# Design review: a helical minibinder on the Ada DNA repair metal-binding domain

The binder covers a mostly polar, strongly basic face of the Ada DNA repair metal-binding domain-containing protein, from Bacteria. Arginines and lysines line one side of this face, a short strand with a small greasy spot and two threonines runs through the middle, and a loop with a proline and a histidine closes the other side. The binder is a 91-residue helical minibinder. Nothing here was tested at the bench: structures and outcomes alike are what a prediction model computes.

Target sequence: MELLRSDGARWNAMVNKRLDGLDPFVIAVRTTGIYCRVGCPARTPHRENIVFMDSAGQAREAGFRACKRCRPDAGDLSPWRSARDR

Starting binder sequence: SVRRRIRTLIRRLRILIRRLRRVRDSDPEAVRQVIQAIVSLADELLDLLEEERGSGGMSAAEIDAQEDIVDLFYYAAYNPDDDEVLDAAAS

In silico complex, binder last:
């Protein structure tokens, strides 16, 4: 249970762009007020500027808005896939 | 033209990156305001590219290349204290 939500495991999943067995989560960026899904094509922010959150709803309640590249508000929170990968 | 609009938005974004560098050590509220302006213009550029992808005026490869450039501006907004990042976005 705890391993599915640990910050270290979430960091590794974000870097690898795969959930690797973790529950879905979002990546909130403090400097911009934007939240992303795992696999966002944008480059990884520095760790100090990131807050991991459990859901899009949690991020919206905290005042973050959805990223336009990876659209974490559309569909489920599966890792982002480019149109090329479909 | 769409390509001219893209060039104009990129020029404006580069101006904002240079402003970010000038204010980041002295005025936290100005930094927040510049970051929001960068993100707003980058969002505008993504909207333009998405519209262009639907209309077919630019090739998919051209659009993908412009999205990669847009990613540099977001990355600068994510990491406003990183000189290498700001240099890449401004070049």
């Amino acid at each position: 249970m705890e391993l599915l939500r640990s910050d270290g495991a979430r960091w590794n999943a974000m870097v690898n762009k795969r959930l690797d067995g973790l529950d879905p989560f979002v990546i909130a960026v403090r400097t911009t007020g934007i939240y992303c899904r795992v696999g966002c094509p944008a480059r990884t922010p520095h760790r100090e500027n990131i807050v991991f959150m459990d859901s899009a709803g949690q991020a919206r309640e905290a005042g973050f808005r959805a990223c336009k590249r990876c659209r974490p508000d559309a569909g489920d929170l599966s890792p982002w896939r480019s149109a090329r990968d479909r | 033209s769409v390509r001219r609009r893209i060039r104009t938005l990129i020029r404006r974004l580069r101006i904002l990156i240079r402003r970010l560098r000038r204010v980041r050590d002295s005025d936290p509220e100005a930094v927040r305001q510049v970051i929001q302006a960068i993100v707003s213009l980058a969002d505008e550029l993504l909207d333009l590219l998405e519209e262009e992808r639907g209309s077919g005026g630019m090739s998919a490869a051209e659009i993908d290349a412009q999205e990669d450039i847009v990613d540099l501006f977001y990355y600068a907004a994510y990491n406003p204290d990183d000189d290498e990042v700001l240099d890449a976005a401004a070049s």

On the target, the basic side consists of Arg65, Lys68 and Arg69. The middle holds Val29, Thr31, Thr32 and Ile34, and the far side holds Arg43, Pro45, His46 and Asn49. The starting binder, the first incumbent, lays two helices across this face. Helix 2 sets Ile35 and Val39 against the middle, while its Asp43 and Asp47 form salt bridges with the target's Arg65 and Lys68. Helix 3 brings Glu67 and Asp71 to the target's Arg69, and its end, with the loop that follows, reaches the target's Arg43, Pro45, His46 and Asn49.

1. The first mutant carries Val39Asn, a change on the face of helix 2 that looks at the middle of the target. The complex between the target and this variant is predicted to bind far less tightly than the incumbent. In the incumbent, the binder's Val39 rests against the target's Thr32 and Ile34. With asparagine there, the model finds no placement it trusts, so the new contacts cannot be read. A likely reason is that a polar side chain is a poor partner for the greasy Ile34. The starting design remains the incumbent.

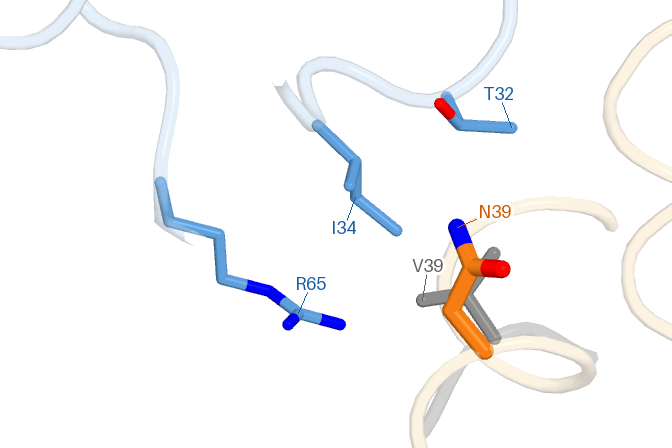
Val39Asn on the binder, with the old side chain in gray, the new one in orange and the target's Thr32, Ile34 and Arg65 in blue. Only one of the repeated predictions is pictured each time, with dashes for its possible hydrogen bonds; the text goes by what most predictions agree on, which may be fewer bonds.

2. The next mutant carries Ile35Tyr, one turn earlier on helix 2. Once the change is introduced, the binder is expected to become a weaker one. Ile35 packs against the target's Thr31 and Thr32. Tyr35 keeps both contacts and adds a hydrogen bond to the backbone of Thr31, and elsewhere the binder's Asp71 and Asn79 pick up contact with the target's Pro41 and Pro45. The contact list therefore looks richer, and it does not explain the loss. The extra bulk of the ring may cost more than its hydrogen bond returns, but that is a guess. The incumbent stands.

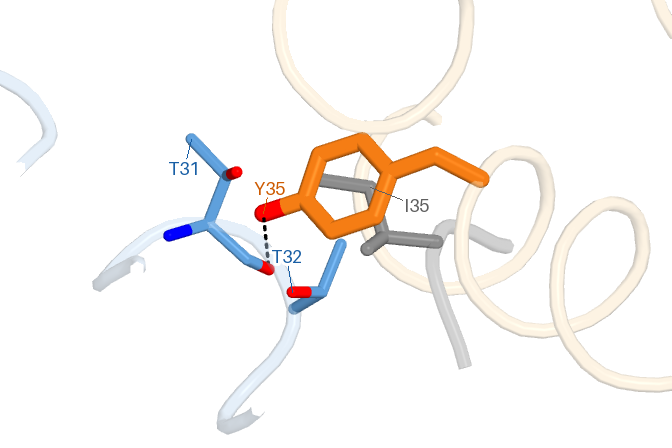
Ile35Tyr on the binder, beside the target's Thr31 and Thr32.

3. This mutant combines four changes: Gln36Lys and Val39Gly on helix 2, and Asp64Phe and Tyr74Phe on helix 3. The set is predicted to behave as a badly compromised binder. Gln36 had a hydrogen bond to the backbone of the target's Thr32, and Lys36 holds nothing steadily. Val39 had its packing on Thr32 and Ile34, and Gly39 has only a faint touch on Arg65. Phe64 packs on the target's Arg84, where Asp64 had formed a salt bridge, and Phe74 gains packing on Ile34. The loss of side chain at position 39 probably contributes, since glycine has nothing to offer a greasy spot, but the four changes came together and their shares cannot be separated. None is carried forward.

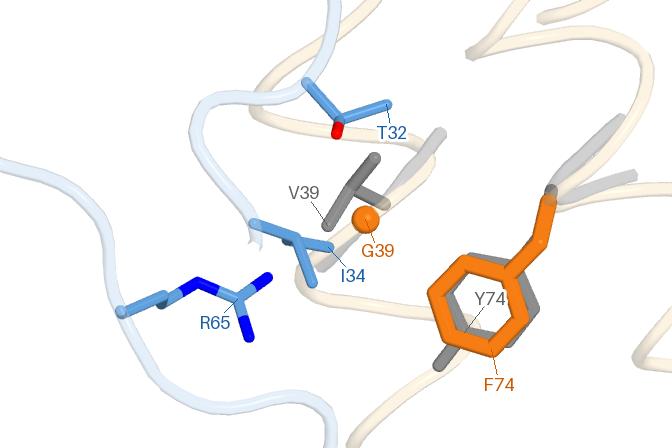
Val39Gly and Tyr74Phe on the binder, near the target's Thr32, Ile34 and Arg65.

4. Here the change is Ile35Leu, back at the helix 2 position that faces the two threonines. It seems to hurt binding, according to the model. Leu35 still packs on the target's Thr31 but no longer on Thr32. Further away, the hydrogen bonds from the binder's Tyr78 backbone and from Asn79 to the target's Asn49 disappear, as does the packing of Pro80 on Thr31. Leucine is as greasy as isoleucine and about the same size, so the difference may lie in where the side chain branches. The incumbent is unchanged.

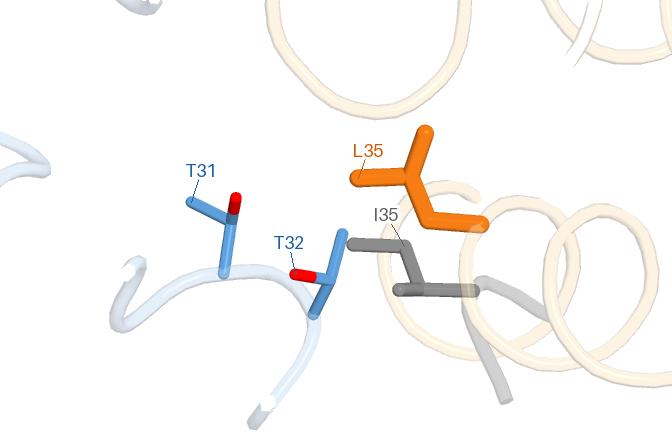
Ile35Leu on the binder, beside the target's Thr31 and Thr32.

5. This mutant carries Tyr75Asp, near the end of helix 3. The complex is predicted to bind about as tightly as the incumbent. Tyr75 lays its ring on the target's Arg43. Asp75 still packs there, reaches Ala42 as well, and makes a hydrogen bond to the backbone of Arg43. Small packing contacts also appear elsewhere, from the binder's Glu67, Tyr78 and Asn79 to the target's Arg69, Cys36 and Pro45. An acidic side chain beside an arginine is a reasonable exchange for an aromatic one, which may be why the two come out level. With no gain, tyrosine stays.

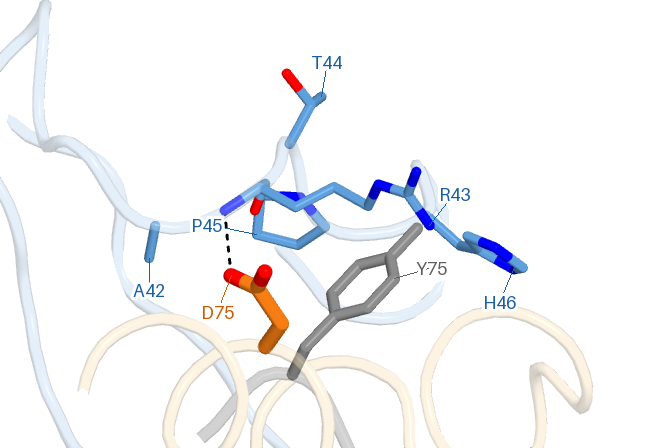
Tyr75Asp on the binder, near the target's Ala42, Arg43, Thr44, Pro45 and His46.

6. The change is Ile35Ser, again on helix 2 opposite the threonines. With it, the binder is predicted to become a weaker one. Where Ile35 packs on the target's Thr31 and Thr32, Ser35 scarcely reaches either. The neighboring Gln36 picks up some packing on Thr32, which evidently does not make up the difference in the model. Serine is small and polar, so it probably leaves this spot underfilled. Isoleucine is kept.

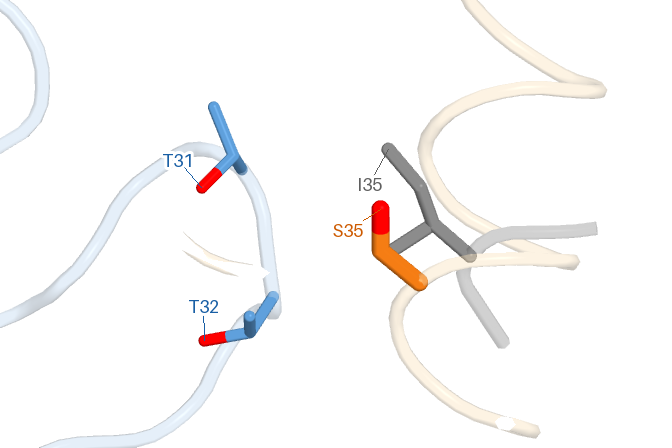
Ile35Ser on the binder, beside the target's Thr31 and Thr32.

7. This mutant carries Gln36Asp, the next residue along helix 2. The change seems not to matter for binding, as far as the model can tell. Gln36 makes a hydrogen bond to the backbone of the target's Thr32, and the shorter Asp36 makes no lasting contact with the target at all. That this bond can vanish without a predicted penalty suggests it contributes little here. The incumbent keeps its glutamine.

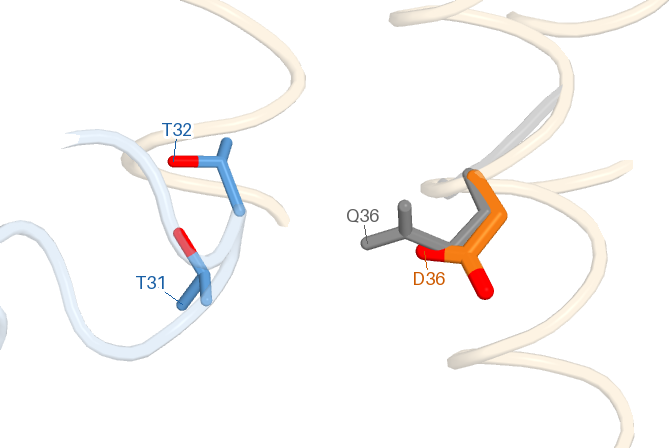
Gln36Asp on the binder, beside the target's Thr31 and Thr32.

8. The change is Tyr78Ala, at the end of helix 3, where the binder meets the target's strand and loop. This variant is predicted to behave as an improved binder. Tyr78 packs on the target's Val29, Thr32 and Pro45, while its backbone makes hydrogen bonds to Thr31 and Asn49. Ala78 gives up the packing on Val29 and Thr32 but keeps Pro45 and both backbone bonds, and the binder's Glu67 now also packs on Arg69. It may be that the large ring was crowding a close approach that the smaller alanine allows. Tyr78Ala is carried forward, and the starting design with this change becomes the incumbent.

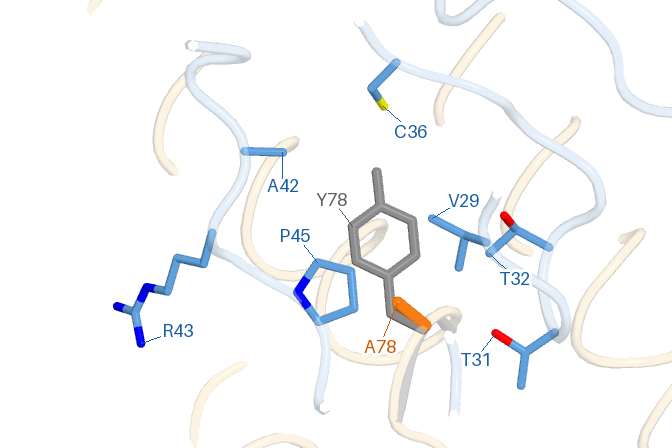
Tyr78Ala on the binder, near the target's Val29, Thr31, Thr32, Cys36, Ala42, Arg43 and Pro45.

9. Next comes Asp82Glu, in the loop after helix 3. The complex is predicted to bind less tightly than the incumbent. Asp82 both packs on the target's His46 and makes a hydrogen bond to it, and Glu82 is listed with exactly the same two contacts. The contacts therefore give no explanation. The charge is the same too, which leaves the longer side chain as the only obvious suspect. Aspartate stays.

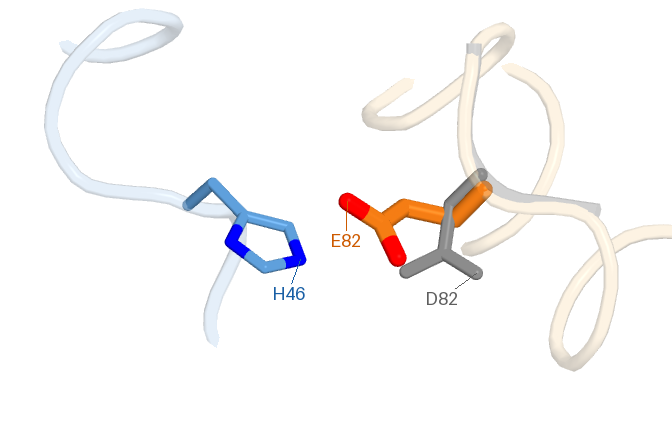
Asp82Glu on the binder, beside the target's His46.

10. This mutant carries Asp68Glu, on helix 3 near the basic side of the target. The change is predicted to make the binder neither tighter nor weaker. Asp68 only grazes the target's Arg69, and Glu68 has no steady contact. With the charge unchanged and so little touching before or after, a level result is unsurprising. The incumbent holds.

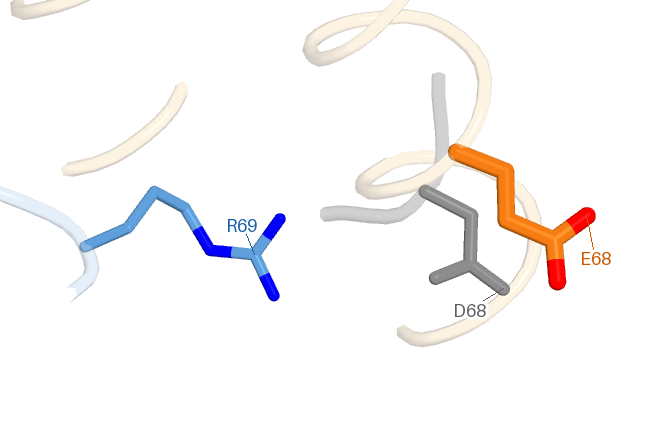
Asp68Glu on the binder, near the target's Arg69.

11. Four changes come together here: Leu72Ile and Ala77Glu on helix 3, and Asn79Asp and Asp82Glu in the loop after it. The combination seems to hurt binding severely in the model. Asn79 had packed on the target's Pro45 and His46, with hydrogen bonds to the His46 backbone and to Asn49; Asp79 only brushes Arg43. Glu82 loses His46, and the backbone bonds of Ala78 to Thr31 and Asn49 are gone, as is the packing of Pro80 on Thr31. Gains do appear: Glu77 packs on and hydrogen-bonds to Thr31, Gln36 bonds to the Thr31 backbone, Asp47 packs on Lys68, and Asp68 forms a salt bridge with Arg84. Position 72 touches nothing in either version. Asp82Glu was already predicted to be harmful alone, but the larger drop here cannot be assigned among the other three. All four are dropped.

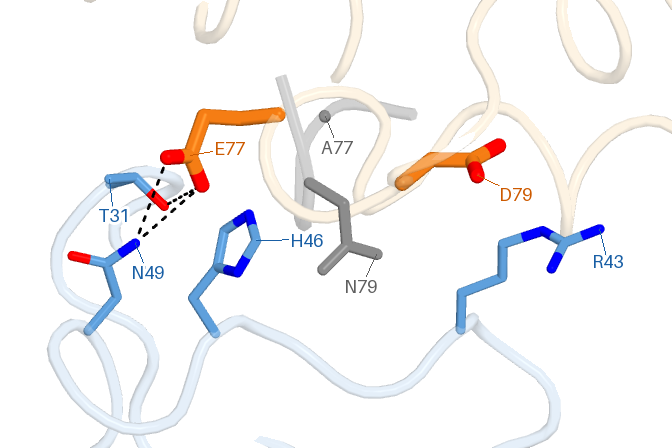
Asn79Asp and Ala77Glu, with the old binder laid onto the new pose, near the target's Thr31, Arg43, His46 and Asn49.

12. This mutant makes four changes along helix 3: Glu67Ala, Asp68Gly, Tyr75Leu and Ala77Leu. It is predicted to behave as a heavily compromised binder. Before, Glu67 packed on and formed a salt bridge with the target's Arg69, Tyr75 packed on Arg43, and the backbone of Ala77 hydrogen-bonded to Thr31. Afterwards the model offers no trustworthy placement, so nothing can be said about what replaces them. Removing two acidic residues beside a basic surface is a plausible part of the cause, though no single change can be blamed. The incumbent is still the start with Tyr78Ala.

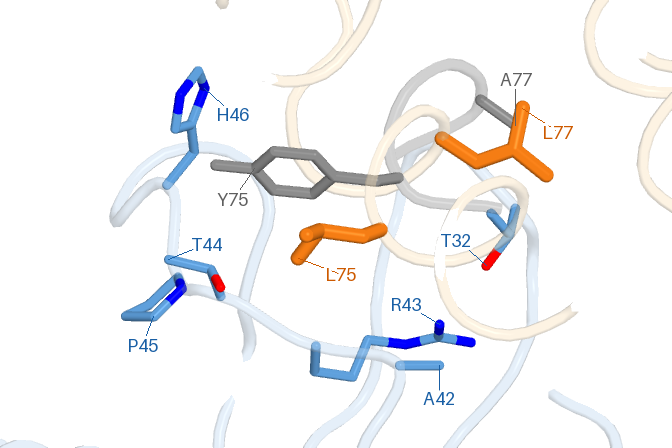
Tyr75Leu and Ala77Leu on the binder, near the target's Thr32, Ala42, Arg43, Thr44, Pro45 and His46.

13. The change is Pro80Tyr, in the loop after helix 3. The complex is expected to bind about as tightly as the incumbent. Both Pro80 and Tyr80 pack on the target's Thr31. Around them, the binder's Tyr75 gains packing on Pro45, but Ile35 loses its packing on Thr31, the Ala77 backbone loses its bond to the same residue, and the binder's Asp81 ends up near the target's Glu48, a like charge. These small gains and losses perhaps cancel. Proline stays.

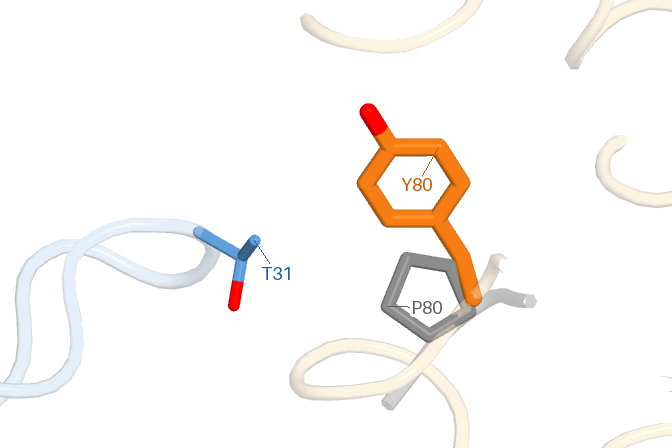
Pro80Tyr on the binder, beside the target's Thr31.

14. This mutant carries Glu67Tyr, on helix 3 opposite the target's Arg69. Once the change is introduced, the binder is predicted to become a tighter one. Glu67 both packs on Arg69 and forms a salt bridge with it; Tyr67 gives up the salt bridge and keeps the packing. Aromatic rings pair well with arginine side chains, which may be what pays for the lost charge. Glu67Tyr is carried forward, so the incumbent now holds Tyr78Ala and Glu67Tyr.

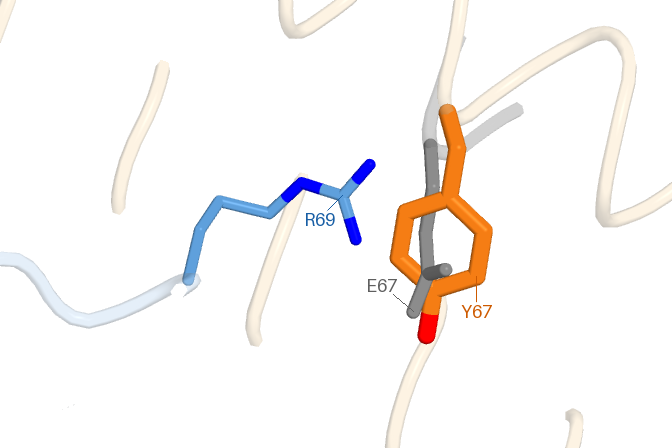
Glu67Tyr on the binder, beside the target's Arg69.

15. Four changes arrive together: Leu46Ile on helix 2, Tyr74Gln on helix 3, and Asp83Pro and Val85Ala on helix 4. As a set they seem to help binding, by the model's account. Ile46 keeps the packing on the target's Arg69 but lets go of Lys68. Gln74 trades packing on Ile34 for a hydrogen bond to Arg69. Positions 83 and 85 touch nothing before or after. Elsewhere, Gln36 gains a hydrogen bond to Arg65, and Ile35 loses its packing on Thr31. The new polar bonds to two arginines may help, but the credit cannot be divided. All four are carried forward.

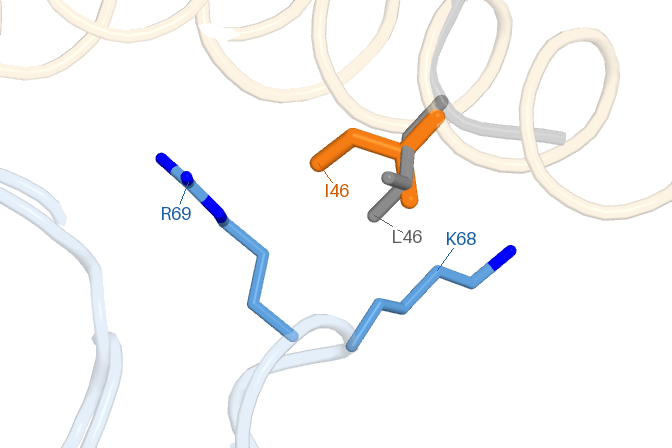
Leu46Ile on the binder, near the target's Lys68 and Arg69.

16. The change is Ala77Lys, near the end of helix 3. This variant is predicted to behave as a compromised binder. Ala77 only skims the target's Thr31 and Thr32, while Lys77 packs on Thr32, and the binder's Ile46 gains packing on Lys68. More contact thus comes with a poorer prediction. The likeliest reading is that there is little room for a long side chain here. Alanine stays.

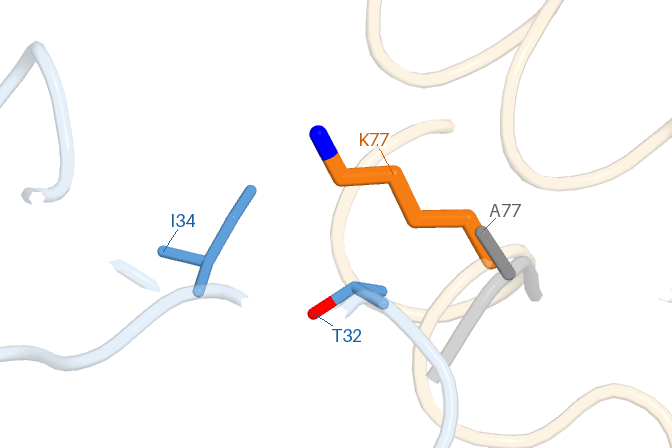
Ala77Lys on the binder, near the target's Thr32 and Ile34.

The best design overall is therefore the starting binder with Tyr78Ala, Glu67Tyr, Leu46Ile, Tyr74Gln, Asp83Pro and Val85Ala. It is predicted to bind far better than the start, and the model is confident of its interface.

Final binder sequence: SVRRRIRTLIRRLRILIRRLRRVRDSDPEAVRQVIQAIVSLADELIDLLEEERGSGGMSAAEIDAQYDIVDLFQYAAANPDDPEALDAAAS

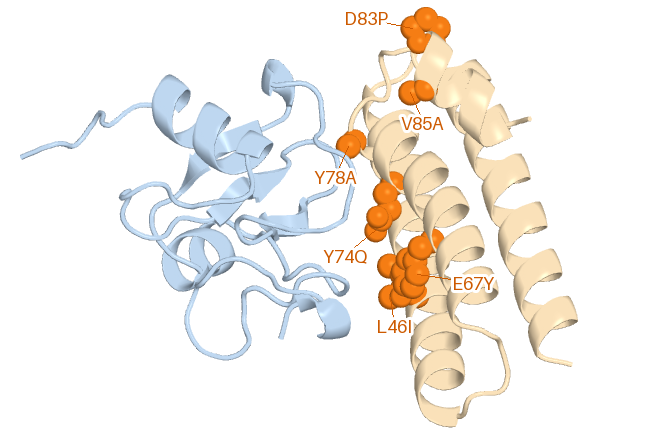
The whole final complex, with the target in pale blue, the binder in pale orange and the side chains that differ from the start as orange spheres.

What this target wants, as far as the predictions go, is a greasy center with polar and acidic surroundings. At the center, they favor valine at position 39, against the target's Thr32 and Ile34: asparagine alone fares far worse, and glycine appears only in a failing set. They favor isoleucine at 35, since tyrosine, leucine and serine each do worse alone.

Toward the target's Arg65, Lys68 and Arg69, the final interface relies on Asp43, Asp47 and Asp71, whose salt bridges were never challenged by a change and are best left alone. Next to them, an aromatic at 67 is favored over glutamate. Isoleucine at 46 and glutamine at 74 belong to a set that helps, without proof that either does so alone.

At the end of helix 3, small residues are favored: alanine at 78 over tyrosine, and alanine at 77, where lysine hurts alone and glutamate and leucine appear only in failing sets. In the loop, aspartate at 82 is favored over glutamate for meeting His46, and Asn79 is worth keeping for its several bonds, though its replacement was tried only in company. Positions 36, 68, 75 and 80 tolerate at least one substitution each, so they are places to look for other properties rather than for affinity.

The main things to avoid are polar or missing side chains against Ile34, and bulk at 77 and 78. A longer contact list is also a poor guide by itself: tyrosine at 35 and lysine at 77 both gained contacts and were still predicted to bind less well.